Paired mutations in an antibody Fv modelled against a DUF3791 domain-containing protein

The starting design is an antibody Fv that sits on a largely helical surface of its target, a DUF3791 domain-containing protein from Bacteroidales.

Target: MNREEFEYMKEALTTDLAELLVNNYHMSAIEALDVLYASDTYAKLRDPQTGLYFQSSLYVYSLLENELATGSMG

Starting design: VH: EVQLVESGPSLVKPSQTLSLTCSVTGDSITSGFWNWIRKFPGNKLEFMGYIFLKGGTHYKPSLKSRISITRDTSKNQYFLQLNSVTAEDTATYYCARPGNYPPGSPYVMDYWGQGTSVTVSS VL: DIQMTQTTSSLSASLGDGITISCRASQDISNAVNWYQQKPDGTVKLLIYYASSLESGVPSRFSGSGSGTDYSLTISNLEQEDIATYFCQQSFVSPSTFGGGTKLEIK

Numbering is sequential along each chain. Binder residues carry H: (heavy) or L: (light), and target residues have no prefix. All structures and outcomes come from computational prediction, and none has been measured in an assay.

Near the target's N terminus, H:F33, H:F52 and H:L53 together cover M1, E5, Y8 and M9. H:K54 forms a salt bridge with E4, and the backbone from H:K54 to H:G56 hydrogen-bonds to E5. H:H58 and H:Y107 meet F54, while the H:G104 backbone bonds to D16 and S57. H:P103, L:Y50 and L:F92 surround L58, and CDR-L3 also reaches Q55, S56 and Y59. Each mutant is built on and compared with the parent, the best design so far.

With L to G at position H:53 and V to T at position L:93, the binder is predicted to bind less tightly. In the parent, H:L53 rests on E5 and Y8, and L:V93 on Y59. The mutant cannot be placed reliably, so lost leucine packing is only a possible cause. The parent is kept.

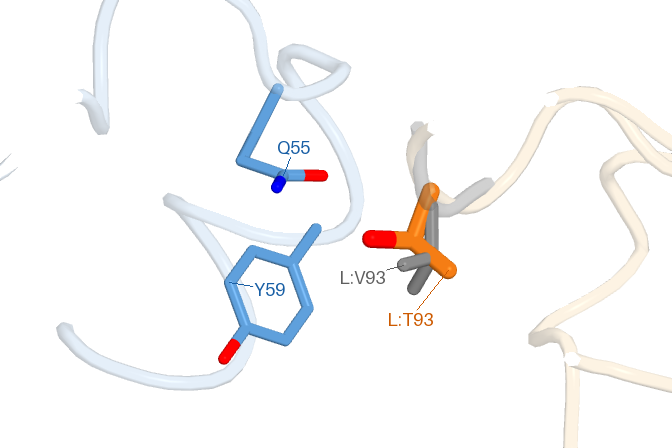
V (gray) to T (orange) at position L:93, with the mutant overlaid on the parent's pose and target residues Q55 and Y59 in blue. Only one of the repeated predictions is pictured each time, with dashes for its possible hydrogen bonds; the description keeps to bonds found in a majority of the models.

If the binder is given G to T at position H:55 and F to T at position L:92, it is expected to bind far worse. The glycine backbone bonds to E5, and the phenylalanine lies against L58 and Y59. No dependable pose emerges, but threonine may strain the CDR-H2 turn, and it is probably a poor substitute for a ring. Neither mutation is retained.

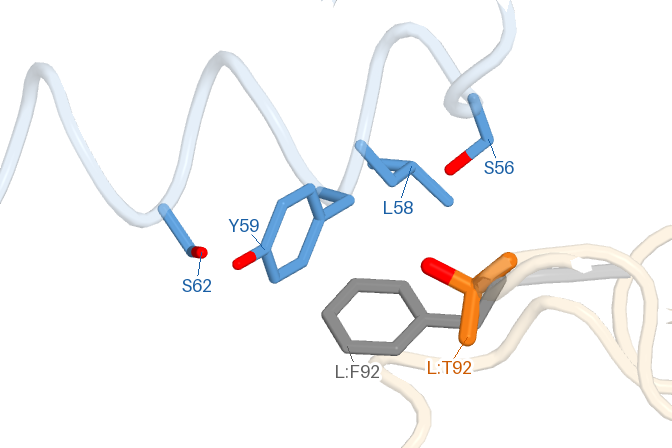
F to T at position L:92, overlaid on the parent's pose beside target S56, L58, Y59 and S62.

After L to Y at position H:53 and H to I at position H:58, the predicted affinity is about the same. The pose, however, changes. Position H:53 leaves E5 and Y8 to pack against E67, L68 and G71, with a hydrogen bond to E67, and position H:58 trades F54 for E31 and D34. The tie therefore says little about the original site, and the parent stays.

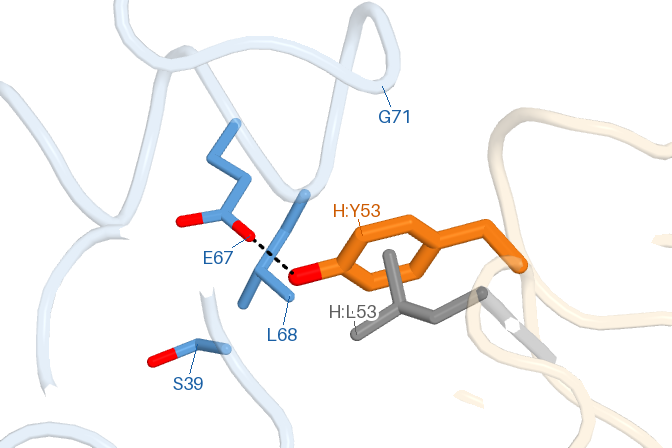
L to Y at position H:53, with the parent overlaid on the new pose near target E67, L68 and G71.

With F to Y at position L:92 and V to L at position L:93, modelled binding is much weaker. Both parent residues touch Y59, and L:F92 also meets L58 and S56. An added hydroxyl or a longer branch may fit poorly here, but the mutant's placement is too uncertain to tell. The pair is dropped.

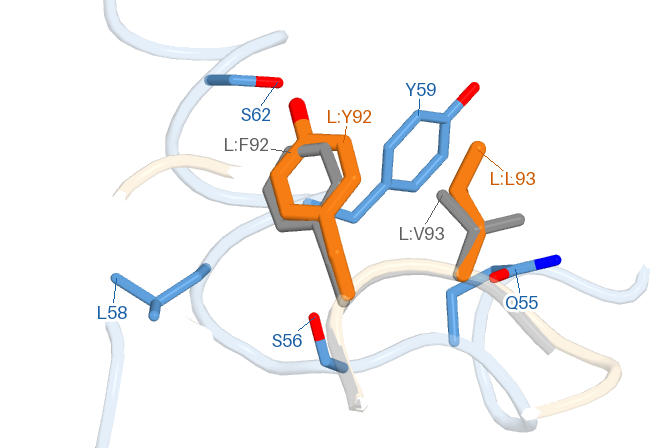
F to Y at position L:92 and V to L at position L:93, overlaid on the parent's pose near target S56, L58 and Y59.

If the binder is given Y to H at position H:50 and G to R at position H:104, it is predicted to bind about as well. H:Y50 grazes M9 and F54, and histidine grazes only F54. H:R104 keeps the backbone bonds to D16 and S57 and adds one to the S57 backbone. Elsewhere, H:F52 gains packing with F54, and H:K54 with E5. These additions bring no clear benefit, so the parent is unchanged.

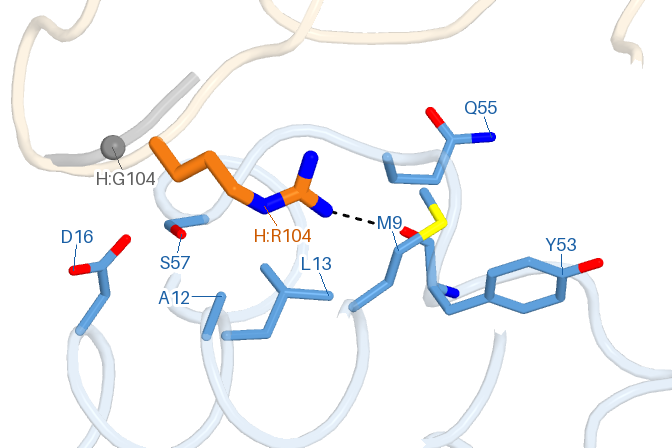
G to R at position H:104, with target residues including D16, Q55 and S57.

After P to Q at position H:106 and S to L at position L:30, the computed affinity is much higher. The proline makes no lasting contact, whereas glutamine hydrogen-bonds to the F54 backbone. The serine only brushes L58, whereas leucine packs against S62. Two nearly idle positions thus become engaged, and either or both may account for the gain. This mutant becomes the parent.

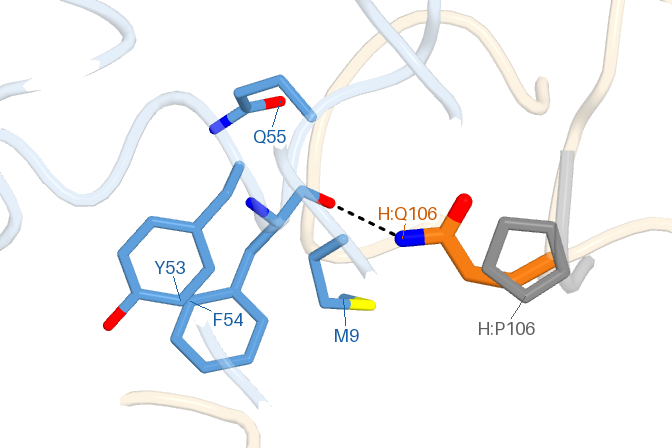
P to Q at position H:106, with target M9, Y53, F54 and Q55.

With F to W at position H:52 and S to L at position L:94, the binder is predicted to hold the target far less tightly. The H:52 ring shifts from M1, E5 and M9 to E4, E5 and Y8. E5 loses its packing with H:L53 and its bonds to the H:K54 and H:G55 backbones, suggesting that the larger ring displaces the loop. L:L94 keeps the backbone bond to Q55 and adds contact with F54. Both mutations are discarded.

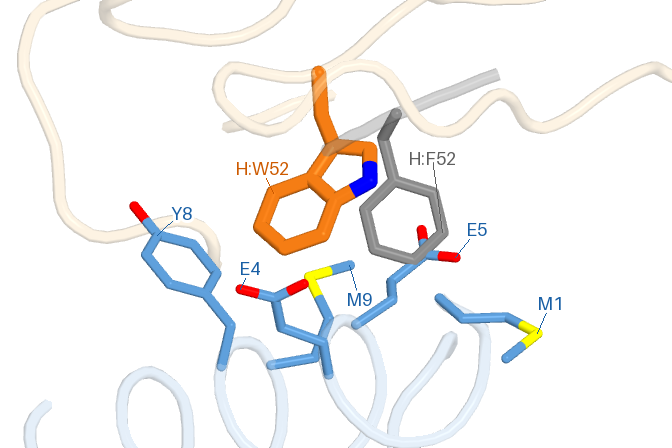
F to W at position H:52, with target M1, E4, E5, Y8 and M9.

If the binder is given Y to L at position H:107 and F to S at position L:92, it is expected to bind much worse. Leucine cannot reproduce the tyrosine's hydrogen bond to the F54 backbone, and serine offers little surface to L58 and Y59. This reading rests on the parent's contacts, since the mutant has no trustworthy pose. The parent stands.

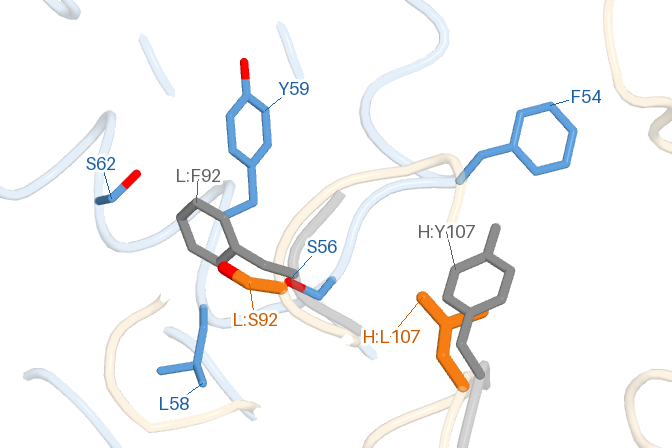
F to S at position L:92 and Y to L at position H:107, overlaid on the parent's pose near target F54, L58 and Y59.

After K to E at position H:54 and S to G at position L:94, the predicted affinity is lower. Both positions keep their backbone bonds, to E5 and Q55 respectively. H:E54 gains a hydrogen bond to N2 but puts a negative charge beside E4, where lysine forms a salt bridge. Repulsion is a plausible cause, although the glycine may contribute. Neither mutation is kept.

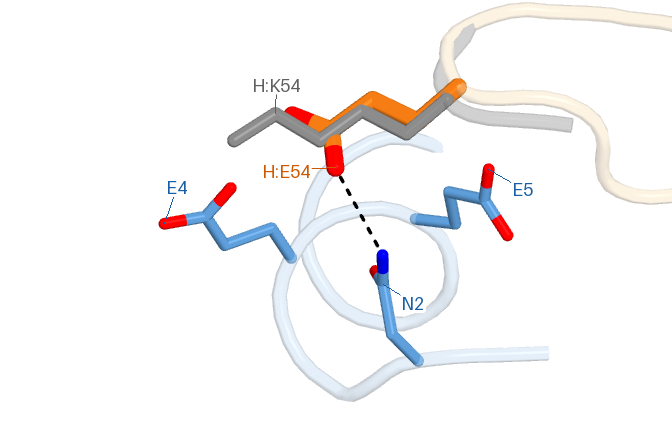
K to E at position H:54, with target N2, E4 and E5.

With P to L at position H:103 and V to T at position L:93, the binder is modelled to bind more tightly. Proline touches only L58, while leucine also reaches D16 and L20 and bonds to S57 through its backbone. L:T93 lies against Y59 as valine does. The contacts point to the leucine's longer reach, though its effect is not isolated. Both mutations pass into the new parent.

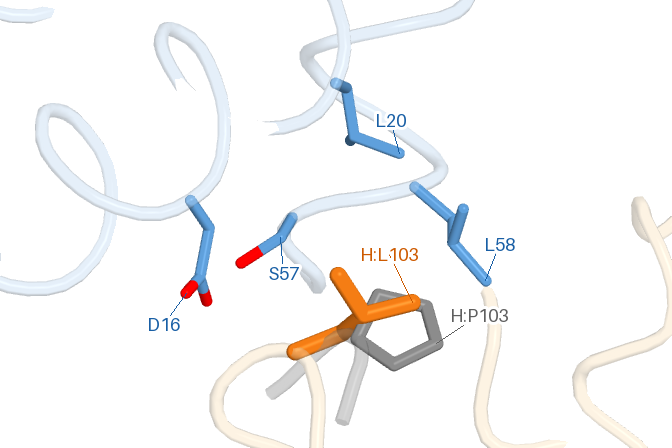
P to L at position H:103, with target D16, L20, S57 and L58.

If the binder is given H to I at position H:58 and L to M at position H:103, it is predicted to bind far worse. Isoleucine still meets F54, and methionine keeps L20, L58 and the S57 bond, losing only D16. These modest contact changes do not explain so large a drop. The parent is retained.

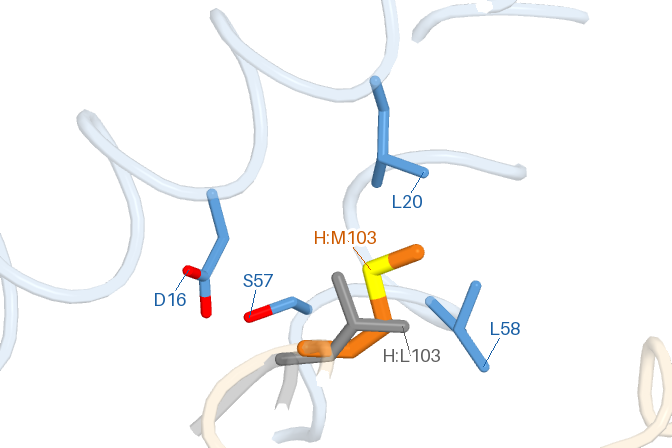
L to M at position H:103, with target D16, L20, S57 and L58.

After Y to A at position H:50 and F to W at position L:92, the computed affinity is much lower. H:Y50 packs against F54 in the current parent, and alanine loses that contact. L:W92 preserves the phenylalanine's contacts, adding S62 and a bond to the S56 backbone. Removing the H:50 ring may leave a gap, or tryptophan may fit poorly despite touching more. The mutant is set aside.

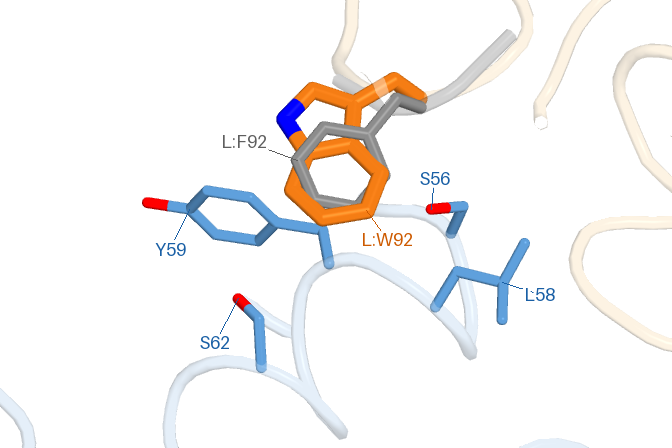
F to W at position L:92, with target S56, L58, Y59 and S62.

With L to V at position H:103 and T to I at position L:93, predicted binding is far weaker. Valine retains L58 but loses D16, L20 and the S57 bond, although the H:G104 backbone gains a bond to S57. L:I93 still touches Y59. Valine, like proline, seems too short to span this patch, but the isoleucine may share responsibility. The parent stays.

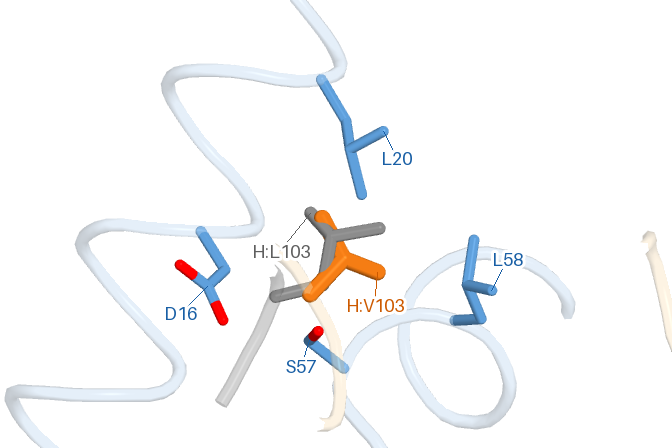
L to V at position H:103, with target D16, L20, S57 and L58.

If the binder is given Y to L at position H:107 and F to W at position L:92, it is expected to bind much worse. H:L107 loses the F54 backbone bond and finds no stable replacement. Tryptophan again extends to S62, and H:F33 gains packing with Y8. Each mutation has already appeared in another strongly disfavored pair, so neither can be singled out. Both are dropped.

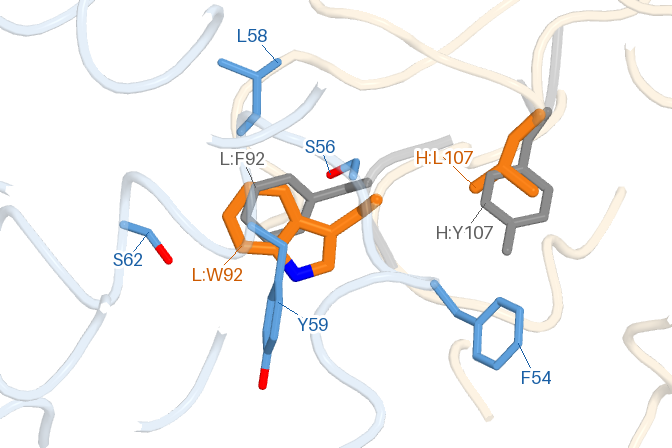
F to W at position L:92 and Y to L at position H:107, with target F54, L58, Y59 and S62.

After Y to W at position H:50 and S to F at position L:91, the predicted affinity is higher. Tryptophan covers M9 as well as F54, while H:F33 gives up M9 and H:F52 gains Y8. L:F91 only skims S56, as serine does, and now also L58. The broader H:50 ring is the more visible explanation, though the phenylalanine may help. Both mutations are kept.

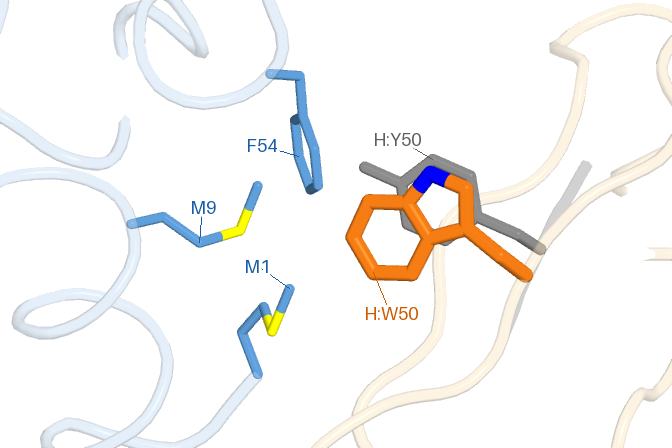
Y to W at position H:50, with target M1, M9 and F54.

This last mutant is the best design overall, with a confidently modelled interface and far stronger predicted binding than the start. It carries H:W50, H:L103, H:Q106, L:L30, L:F91 and L:T93.

Final design: VH: EVQLVESGPSLVKPSQTLSLTCSVTGDSITSGFWNWIRKFPGNKLEFMGWIFLKGGTHYKPSLKSRISITRDTSKNQYFLQLNSVTAEDTATYYCARPGNYPLGSQYVMDYWGQGTSVTVSS VL: DIQMTQTTSSLSASLGDGITISCRASQDILNAVNWYQQKPDGTVKLLIYYASSLESGVPSRFSGSGSGTDYSLTISNLEQEDIATYFCQQFFTSPSTFGGGTKLEIK

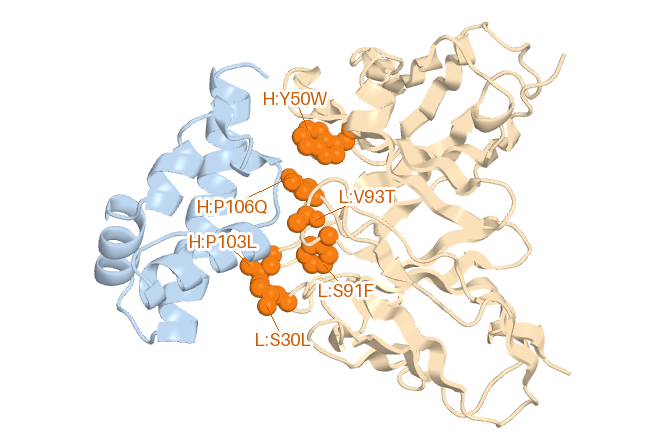
The final complex, with the target pale blue, the binder pale orange and side chains that differ from the start as orange spheres.

Because every mutation comes paired, preferences at single positions are inferences. Around the target's first helix, the predictions favor a broad aromatic at H:50 bridging M9 and F54, phenylalanine at H:52, leucine at H:53 and lysine at H:54 beside E4, with the CDR-H2 backbone bonded to E5. They also favor H:Q106 together with L:L30, although neither is among the final model's main contacts.

Along F54 to Y59, the predictions favor histidine at H:58 against F54, tyrosine at H:107 bonded to the F54 backbone, and leucine at H:103 spanning D16, L20 and L58. The light chain supplies the rings of L:Y50 and L:F92 against L58, a compact L:T93 against Y59, and backbone bonds to Q55 and S56. The predictions disfavor pairs that put an acid beside E4, enlarge H:52, strip the side chain from H:50 or H:53, or replace H:L103, H:Y107 or L:F92, even where the substitute makes more contacts.